Student: The target is a bacterial type II toxin-antitoxin system toxin of the RelE/ParE family: MRTTYVYGTEFWDFYNKQRPEVQDKIDWIIGLVRTLRMIPEKFFKHLEGSDGLFEIRIKAGRDIFRIICFFDEGYLIILLNGFQKKSAKTPRREIEKAERLKKNYYEDKSRK

The starting binder is a nanobody: EVQLVESGGGVVQPGGSLRLSCAASGFTFSRYIMSWVRQAPGKGPEWVSSIVRTGKYTYYADSVKGRFTISRDNSKNTLYLQMNSLRPEDTALYYCAREVPGNFGTYDKSSQGTLVTVSS

Computed backbone of the complex, before any changes:
């Protein structure tokens, strides 16, 4: 079972704007990712070309939401959530943003 | 004051059933993901099941999947755990917990626990 930590404000800014039904589904999928020993690829996959980033995929109606995350010492660190209507791939700029946030996470951790 | 008060524990034979309840007060129950956690003698806490804020989605530890059902009634501020087909390894102190918003899988308030003993 994995402990989850949300880093920064990007995920919460997105999450708090969503309808309750969408929030429930996000909560559920994160719960599955935290607790399953083997996570089905439809919910969770490595982001190709990234430095250890993964995405959690959540389908809500016609929309696909993506949460970019990574593992640190067995913790699942959530960085940001993207809204995606028309593309199967996470844009490169979102990956680069997430890599910057991951760097910031480790810098913050070392100052503590 | 935030309170979580559980009930429904007891002694049952293998194959038996119990229903646990957890009454919540002092906070807006419907805004929290709720969980059941158990602790067997001499072991650390083991997550059992969780339920999203509206009750629409649930998830379970592999060890209880198919036997236990979590539910909630937000109008009564109450969380439930129906435990069927109980086994001796289900013997534990069971408590309910609310998740910290923003820290999935972390609890900031737990009940004291109710003992469930499964023995022949």
């Amino acid at each position: 079972m994995r402990t989850t930590y949300v880093y920064g404000t990007e995920f919460w800014d997105f999450y708090n704007k969503q309808r309750p039904e969408v929030q429930d589904k996000i909560d559920w999928i994160i719960g599955l990712v935290r607790t399953l020993r083997m996570i089905p690829e439809k919910f969770f996959k490595h982001l190709e070309g990234s430095d250890g980033l993964f995405e959690i995929r959540i389908k809500a109606g016609r929309d696909i939401f993506r949460i970019i995350c990574f593992f640190d010492e067995g913790y699942l660190i959530i960085l940001l959530n993207g809204f995606q209507k028309k593309s199967a791939k996470t844009p490169r700029r979102e990956i680069e943003k997430a890599e910057r946030l991951k760097k910031n996470y480790y810098e913050d951790k070392s100052r503590k | 004051e935030v309170q979580l008060v559980e009930s429904g524990g007891g002694v049952v034979q293998p194959g038996g059933s119990l229903r646990l309840s957890c009454a919540a007060s002092g906070f807006t129950f419907s805004r929290y993901i709720m969980s059941w956690v158990r602790q067997a003698p001499g072991k650390g806490p083991e997550w059992v099941s969780s339920i999203v804020r509206t009750g629409k989605y649930t998830y379970y530890a592999d060890s209880v999947k198919g036997r236990f059902t979590i539910s909630r009634d937000n109008s009564k501020n109450t969380l439930y755990l129906q435990m069927n087909s109980l086994r001796p390894e289900d013997t534990a102190l069971y408590y309910c917990a609310r998740e910290v918003p923003g820290n999935f899988g972390t609890y900031d308030k737990s009940s004291q626990g109710t003992l469930v003993t499964v023995s022949s």

Where does it sit?

Tutor: Mainly along the target helix from P20 to T35, with nearby target residues including M1, T4, V6, F11, W12 and Y15. Numbering is sequential along each chain, not by an antibody scheme. Every structure and every effect on binding here is computed, not measured.

Student: The first candidate puts R53->N, P101->F and G105->E into the binder. R53 hydrogen-bonds to target Q23 and forms a salt bridge with D27, P101 has no consistent partner, and G105 grazes target R34. Does the binder become less sticky?

Tutor: Yes, far less in the prediction, with no reliable placement on the target. Losing the salt bridge may contribute, but the three substitutions can't be separated.

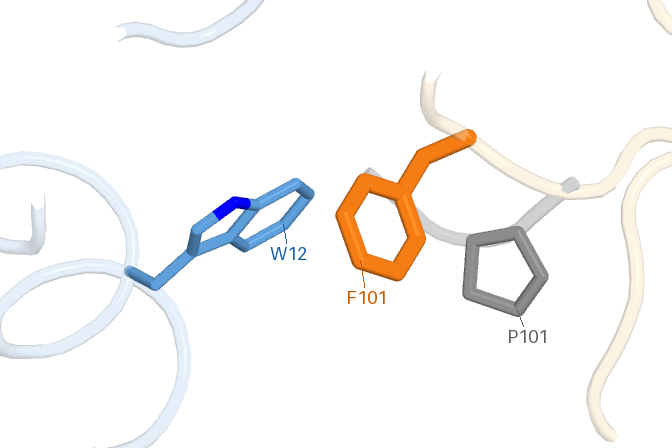
P101->F overlaid on the earlier pose near target W12, with the old side chain gray, the new one orange and the target blue. In every panel, a dashed line is a polar contact in that particular model; the text follows the consensus of the predictions, so the two can differ.

Student: Binder K56 only brushes target E21 and D24. Any binding benefit from K56->V?

Tutor: No predicted benefit or harm to speak of. Valine makes no lasting contact, so the position looks peripheral. The start remains our working design.

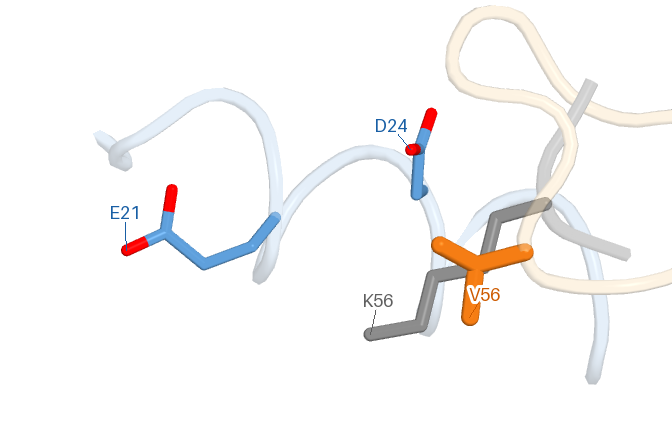
K56->V beside target E21 and D24.

Student: Binder Y59 rests against target G31 and T35. How would Y59->E change engagement?

Tutor: It greatly weakens predicted engagement, and no convincing pose emerges. Glycine leaves an open patch on the helix, which a flat ring probably covers better than a carboxylate.

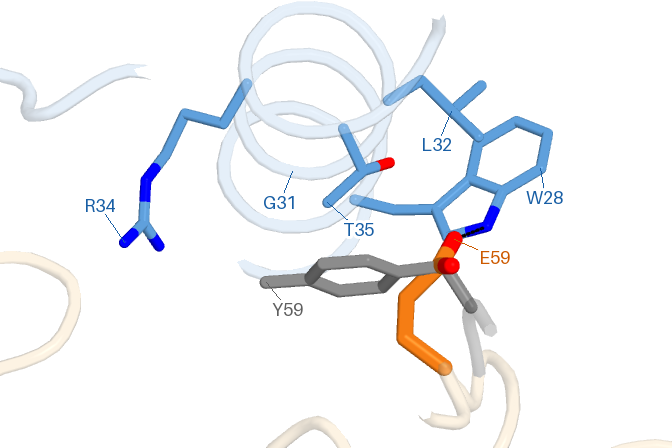
Y59->E with target W28, G31, L32 and T35.

Student: Does combining Y59->K, P101->V and Y107->H lose or gain affinity? Besides Y59's hold on the helix, there is only Y107's faint touch on target M1.

Tutor: It loses much of its predicted affinity, and its placement is uncertain. Removing the Y59 ring is a plausible cause, though not isolated here.

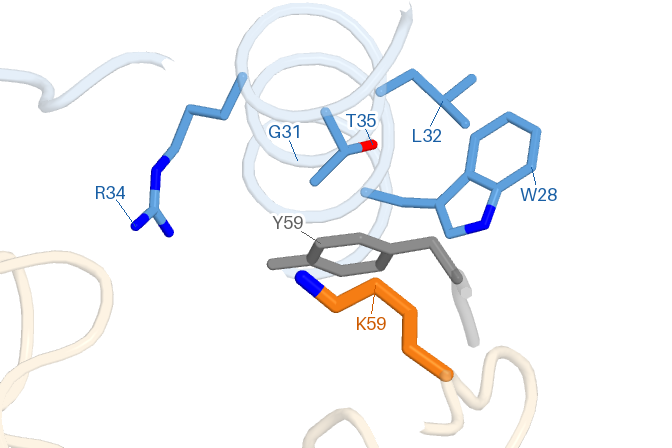
Y59->K with target G31, R34 and T35.

Student: Binder Y57 lies against target D24, K25 and W28, and G102 skims target V6 and W12. With Y57->R, Y59->H and G102->A, is the binder less sticky?

Tutor: Yes, it is modelled as much less sticky, without a dependable pose. Replacing both tyrosines probably strips away packing along the helix.

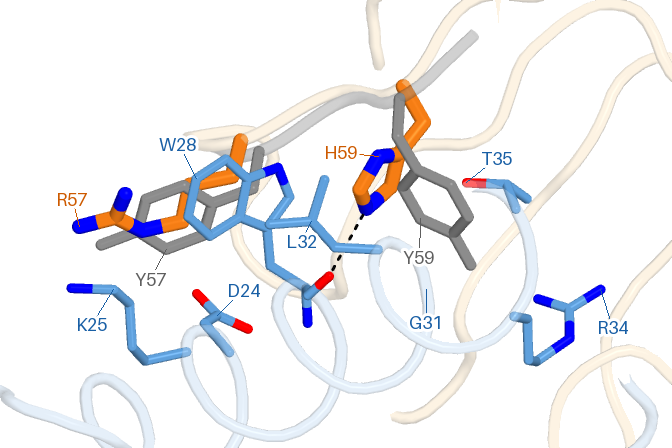
Y59->H and Y57->R with target D24, K25, W28, G31 and T35.

Student: Any benefit from Y57->N alone, at that same D24, K25 and W28 patch of the target?

Tutor: None. It's a large predicted liability, leaving no clear binding arrangement. Asparagine is probably too short and polar to cover target W28.

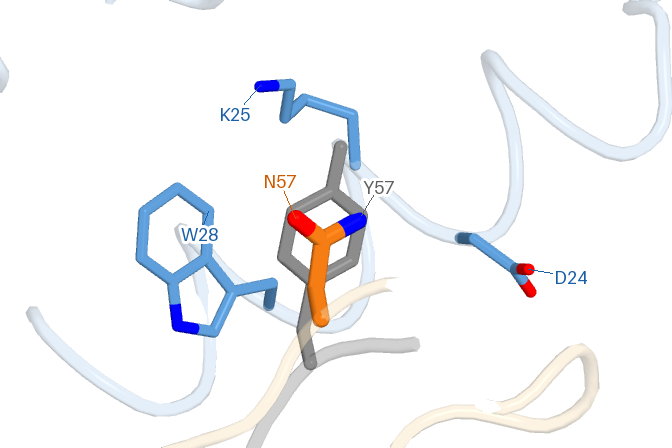
Y57->N with target D24, K25 and W28.

Student: How would a hydrophobic substitution there, Y57->V, change engagement?

Tutor: Computed engagement weakens sharply, and the pose is again unresolved. Hydrophobicity alone seems insufficient without the ring's reach and broad face.

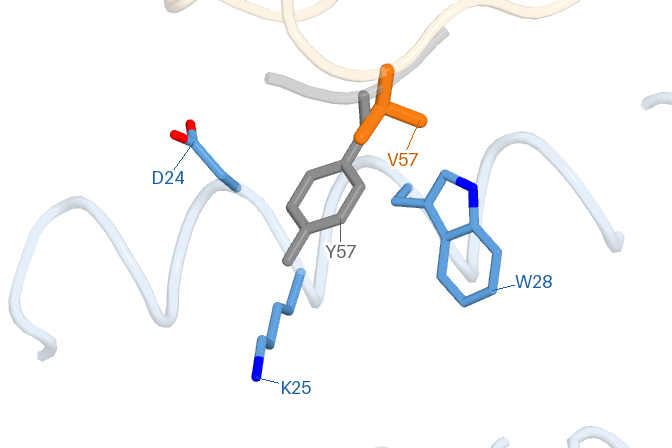
Y57->V with target D24, K25 and W28.

Student: Binder T54 touches target D24 and hydrogen-bonds to it. Does T54->L lose or gain affinity?

Tutor: It gains predicted affinity and joins the working design. L54 contacts target D24, hydrogen-bonds to it through the backbone, and also reaches P20. That added nonpolar packing at the start of the helix likely explains the gain.

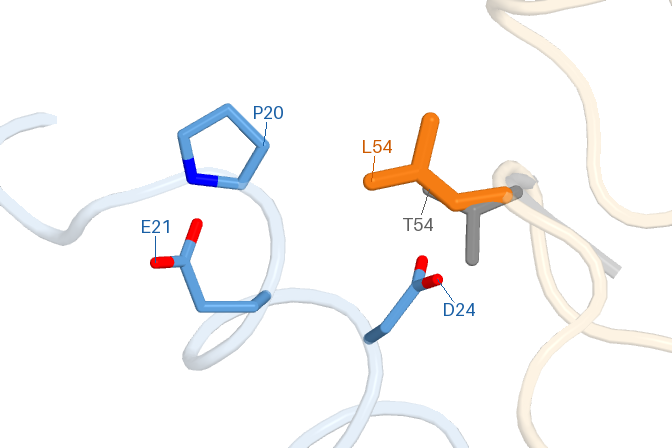
T54->L with target P20, E21 and D24.

Student: Binder V52 nestles among target D24, D27 and W28. R53 now bonds to target Y15, Q23, D24 and D27, and L54 meets P20 and D24. Do V52->W, R53->T and L54->Q make the binder less sticky?

Tutor: Yes, far less by prediction, with no trustworthy pose. Tryptophan may crowd the helix while threonine gives up arginine's polar network, but their shares are unknown.

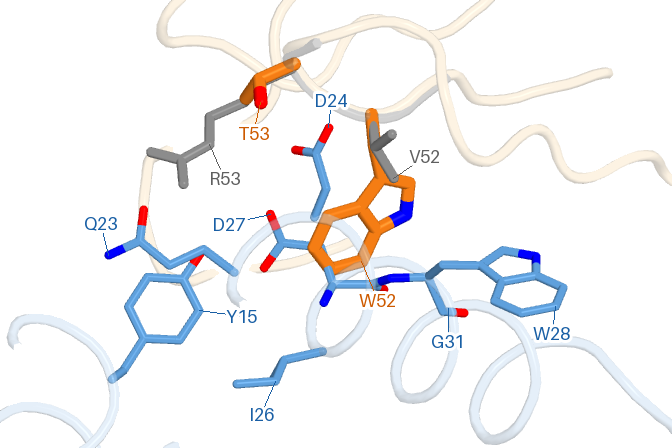
V52->W and R53->T overlaid on the earlier pose, with target Y15, Q23, D24, D27 and W28.

Student: Any benefit from V52->N, G55->N and T58->W? Alongside V52's packing, G55 grazes target D24 and T58 makes a backbone hydrogen bond with target W28.

Tutor: None. The combination is a severe predicted liability and can't be placed reliably. Burying a polar group at 52 could be costly, though either other substitution might hurt too.

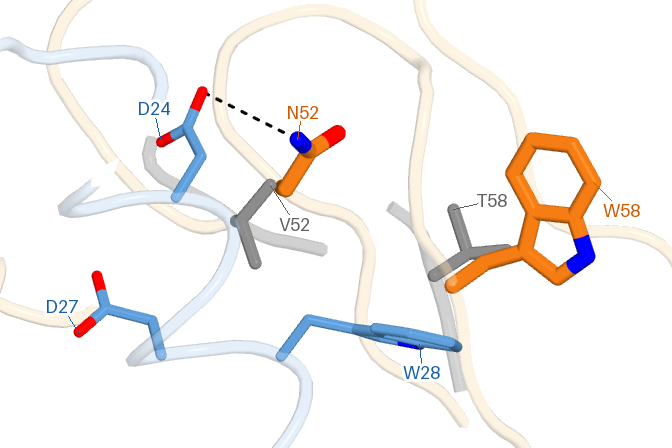
V52->N and T58->W with target D24, D27 and W28.

Student: How would L54->V change engagement, given leucine's contact with target P20 and D24?

Tutor: It weakens modelled engagement greatly. V54 keeps the backbone hydrogen bond to target D24 but loses the packing, and binder R53 trades its backbone bond to D24 for a salt bridge. Valine, like threonine, branches close to the backbone and probably falls short of target P20.

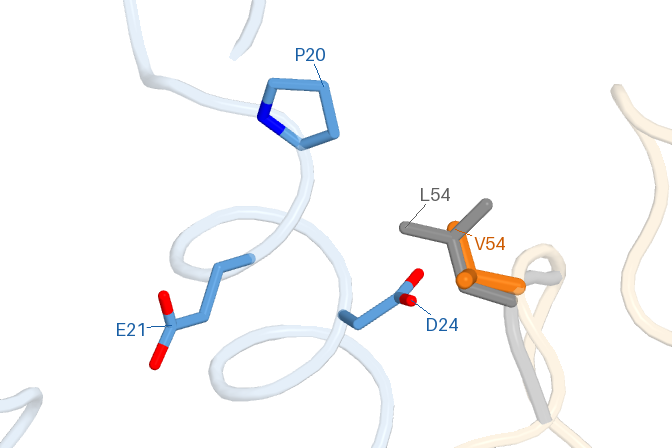
L54->V with target P20, E21 and D24.

Student: V52->G removes the side chain lying among target D24, D27 and W28. Is affinity lost or gained?

Tutor: Predicted affinity falls steeply, and no pose is well supported. Glycine likely leaves a cavity and loosens the loop.

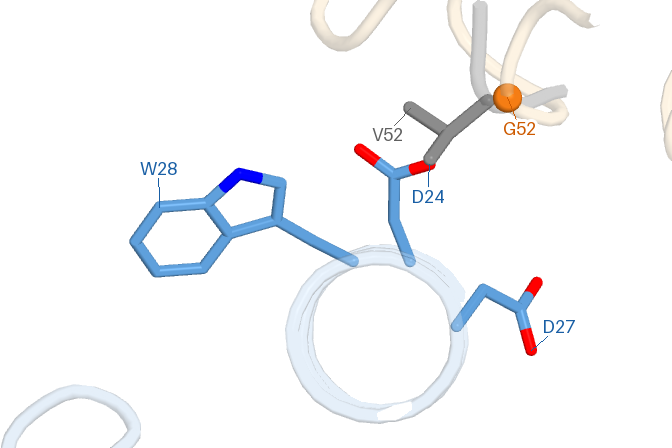
V52->G with target D24, D27 and W28.

Student: With V52->L in that same spot, does the binder become less sticky?

Tutor: Yes, it is expected to be far less sticky, with its position unsettled. Since both shrinking and enlarging valine hurt, the space appears closely fitted to it.

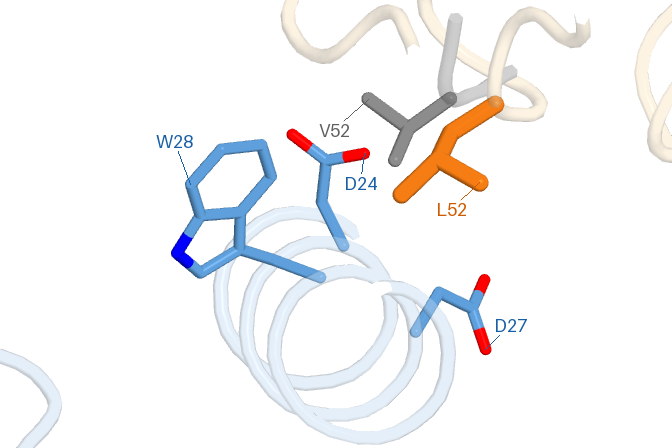
V52->L with target D24, D27 and W28.

Student: Binder F104 sits against target T4, F11, W12, D27 and I30. Any benefit from F104->Q with R53->L and G102->I, which also replace the bonding arginine and the glycine near target W12?

Tutor: None. They're a major computed liability, with no credible pose. Losing both aromatic packing and polar bonds could explain it, but no single substitution can be blamed.

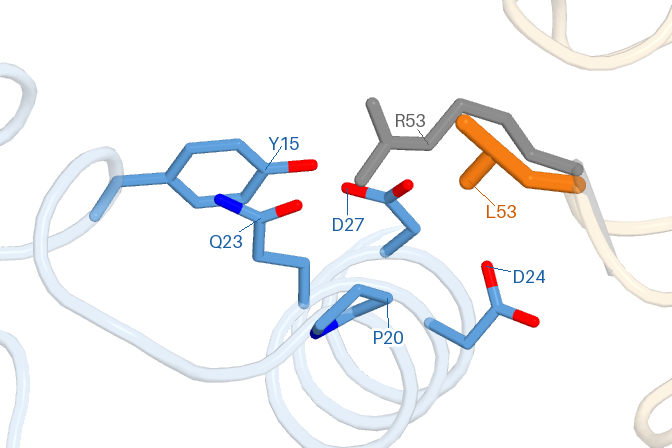
R53->L overlaid on the earlier pose, with target Y15, Q23, D24 and D27.

Student: How would T58->M change engagement, given that backbone bond to target W28?

Tutor: Predicted engagement is essentially unchanged, so T58 stays. The bond persists, presumably because it doesn't need threonine's side chain. Binder L54 also picks up target E21, without evident benefit.

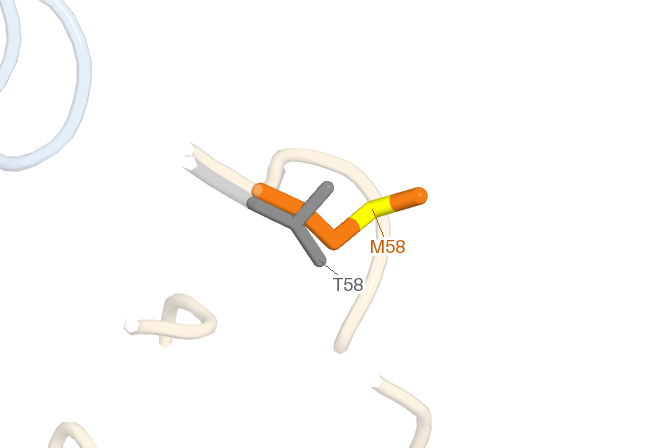
T58->M on the binder.

Student: Do R53->K, F104->W and Y107->M together lose or gain affinity? R53 bonds to target Y15, Q23, D24 and D27, F104 covers the patch around target F11, and Y107 brushes target M1.

Tutor: This candidate gains predicted affinity and becomes the working design. W104 lies against target V6, F11, W12 and I30 and hydrogen-bonds to D27. K53 keeps the hydrogen bonds but lacks the salt bridge, and M107 has no stable partner. Tryptophan's larger ring and NH donor plausibly help, though that substitution isn't isolated.

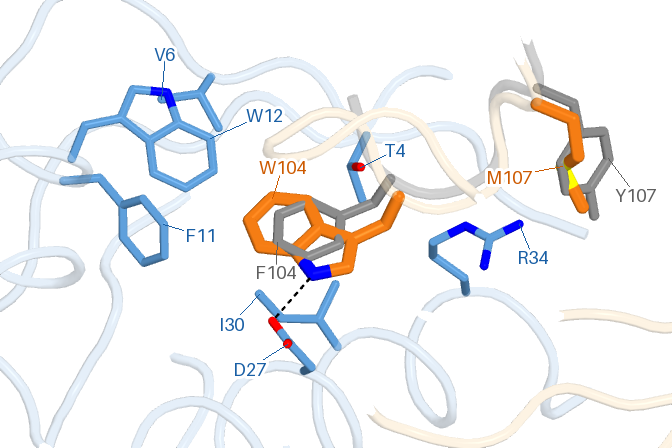
F104->W and Y107->M with target V6, F11, W12, D27 and I30.

Student: Binder V52 still contacts target D24, D27 and W28. Does V52->H make this design less sticky?

Tutor: Yes, much less in the prediction, and no definite pose appears. Histidine is probably too bulky and polar for that snug space.

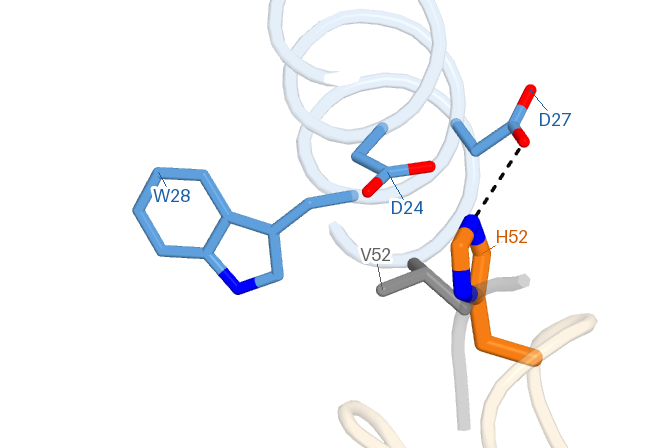
V52->H with target D24, D27 and W28.

Student: Any benefit from Y57->V in this working design, where tyrosine still covers target D24, K25 and W28?

Tutor: None. It is again a large predicted liability with no reliable placement. The changes elsewhere apparently can't make up for that ring.

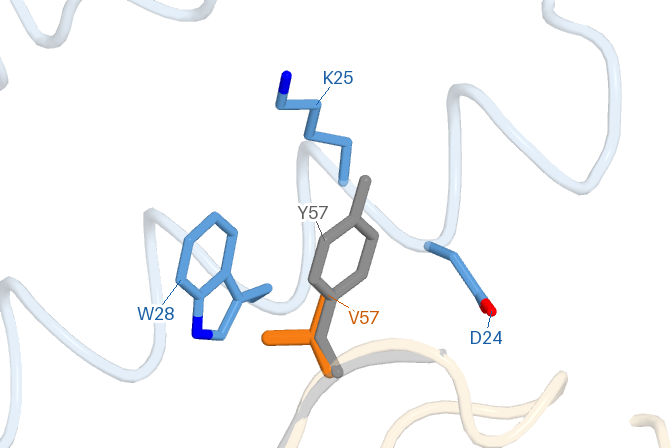
Y57->V overlaid on the earlier pose, with target D24, K25 and W28.

Student: Binder K53 hydrogen-bonds to target Y15, Q23 and D24. How would K53->R change engagement?

Tutor: It strengthens predicted engagement and is kept. R53 drops the bond to target Y15, retains the other two and forms salt bridges with both D24 and D27. Binder Y59 also gains contact with target W28. Arginine's broad charged tip probably spans the two acids better, which suggests the earlier triple substitution gained despite its lysine.

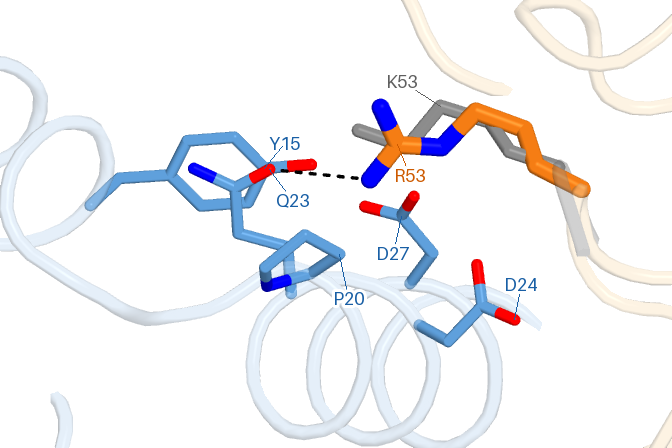
K53->R with target Y15, Q23, D24 and D27.

Student: Which candidate ranks highest overall?

Tutor: That one, with predicted binding far better than the start's. It carries T54->L, F104->W and Y107->M: EVQLVESGGGVVQPGGSLRLSCAASGFTFSRYIMSWVRQAPGKGPEWVSSIVRLGKYTYYADSVKGRFTISRDNSKNTLYLQMNSLRPEDTALYYCAREVPGNWGTMDKSSQGTLVTVSS

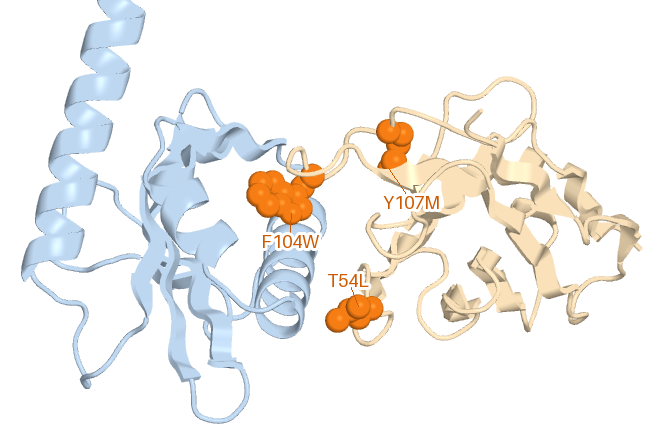
The whole final complex, with the target pale blue, the binder pale orange and side chains that differ from the start as orange spheres.

Student: So what does this target want from a binder?

Tutor: The predictions favor close packing along its helix and polar partners for its D24 and D27. On the binder, that means compact valine at 52, arginine at 53 to pair with both acids, and leucine at 54 to reach target P20. Tyrosines at 57 and 59 cover target W28 and G31. A large aromatic at 104 meets target F11, W12 and I30, with tryptophan favored as part of a combination. Binder I33 and W47 also make contact, though no candidate varies them, while 56 and 58 each tolerate a substitution.

The predictions disfavor shrinking or enlarging V52, shortening L54, and replacing either helix-facing tyrosine with a small or charged side chain.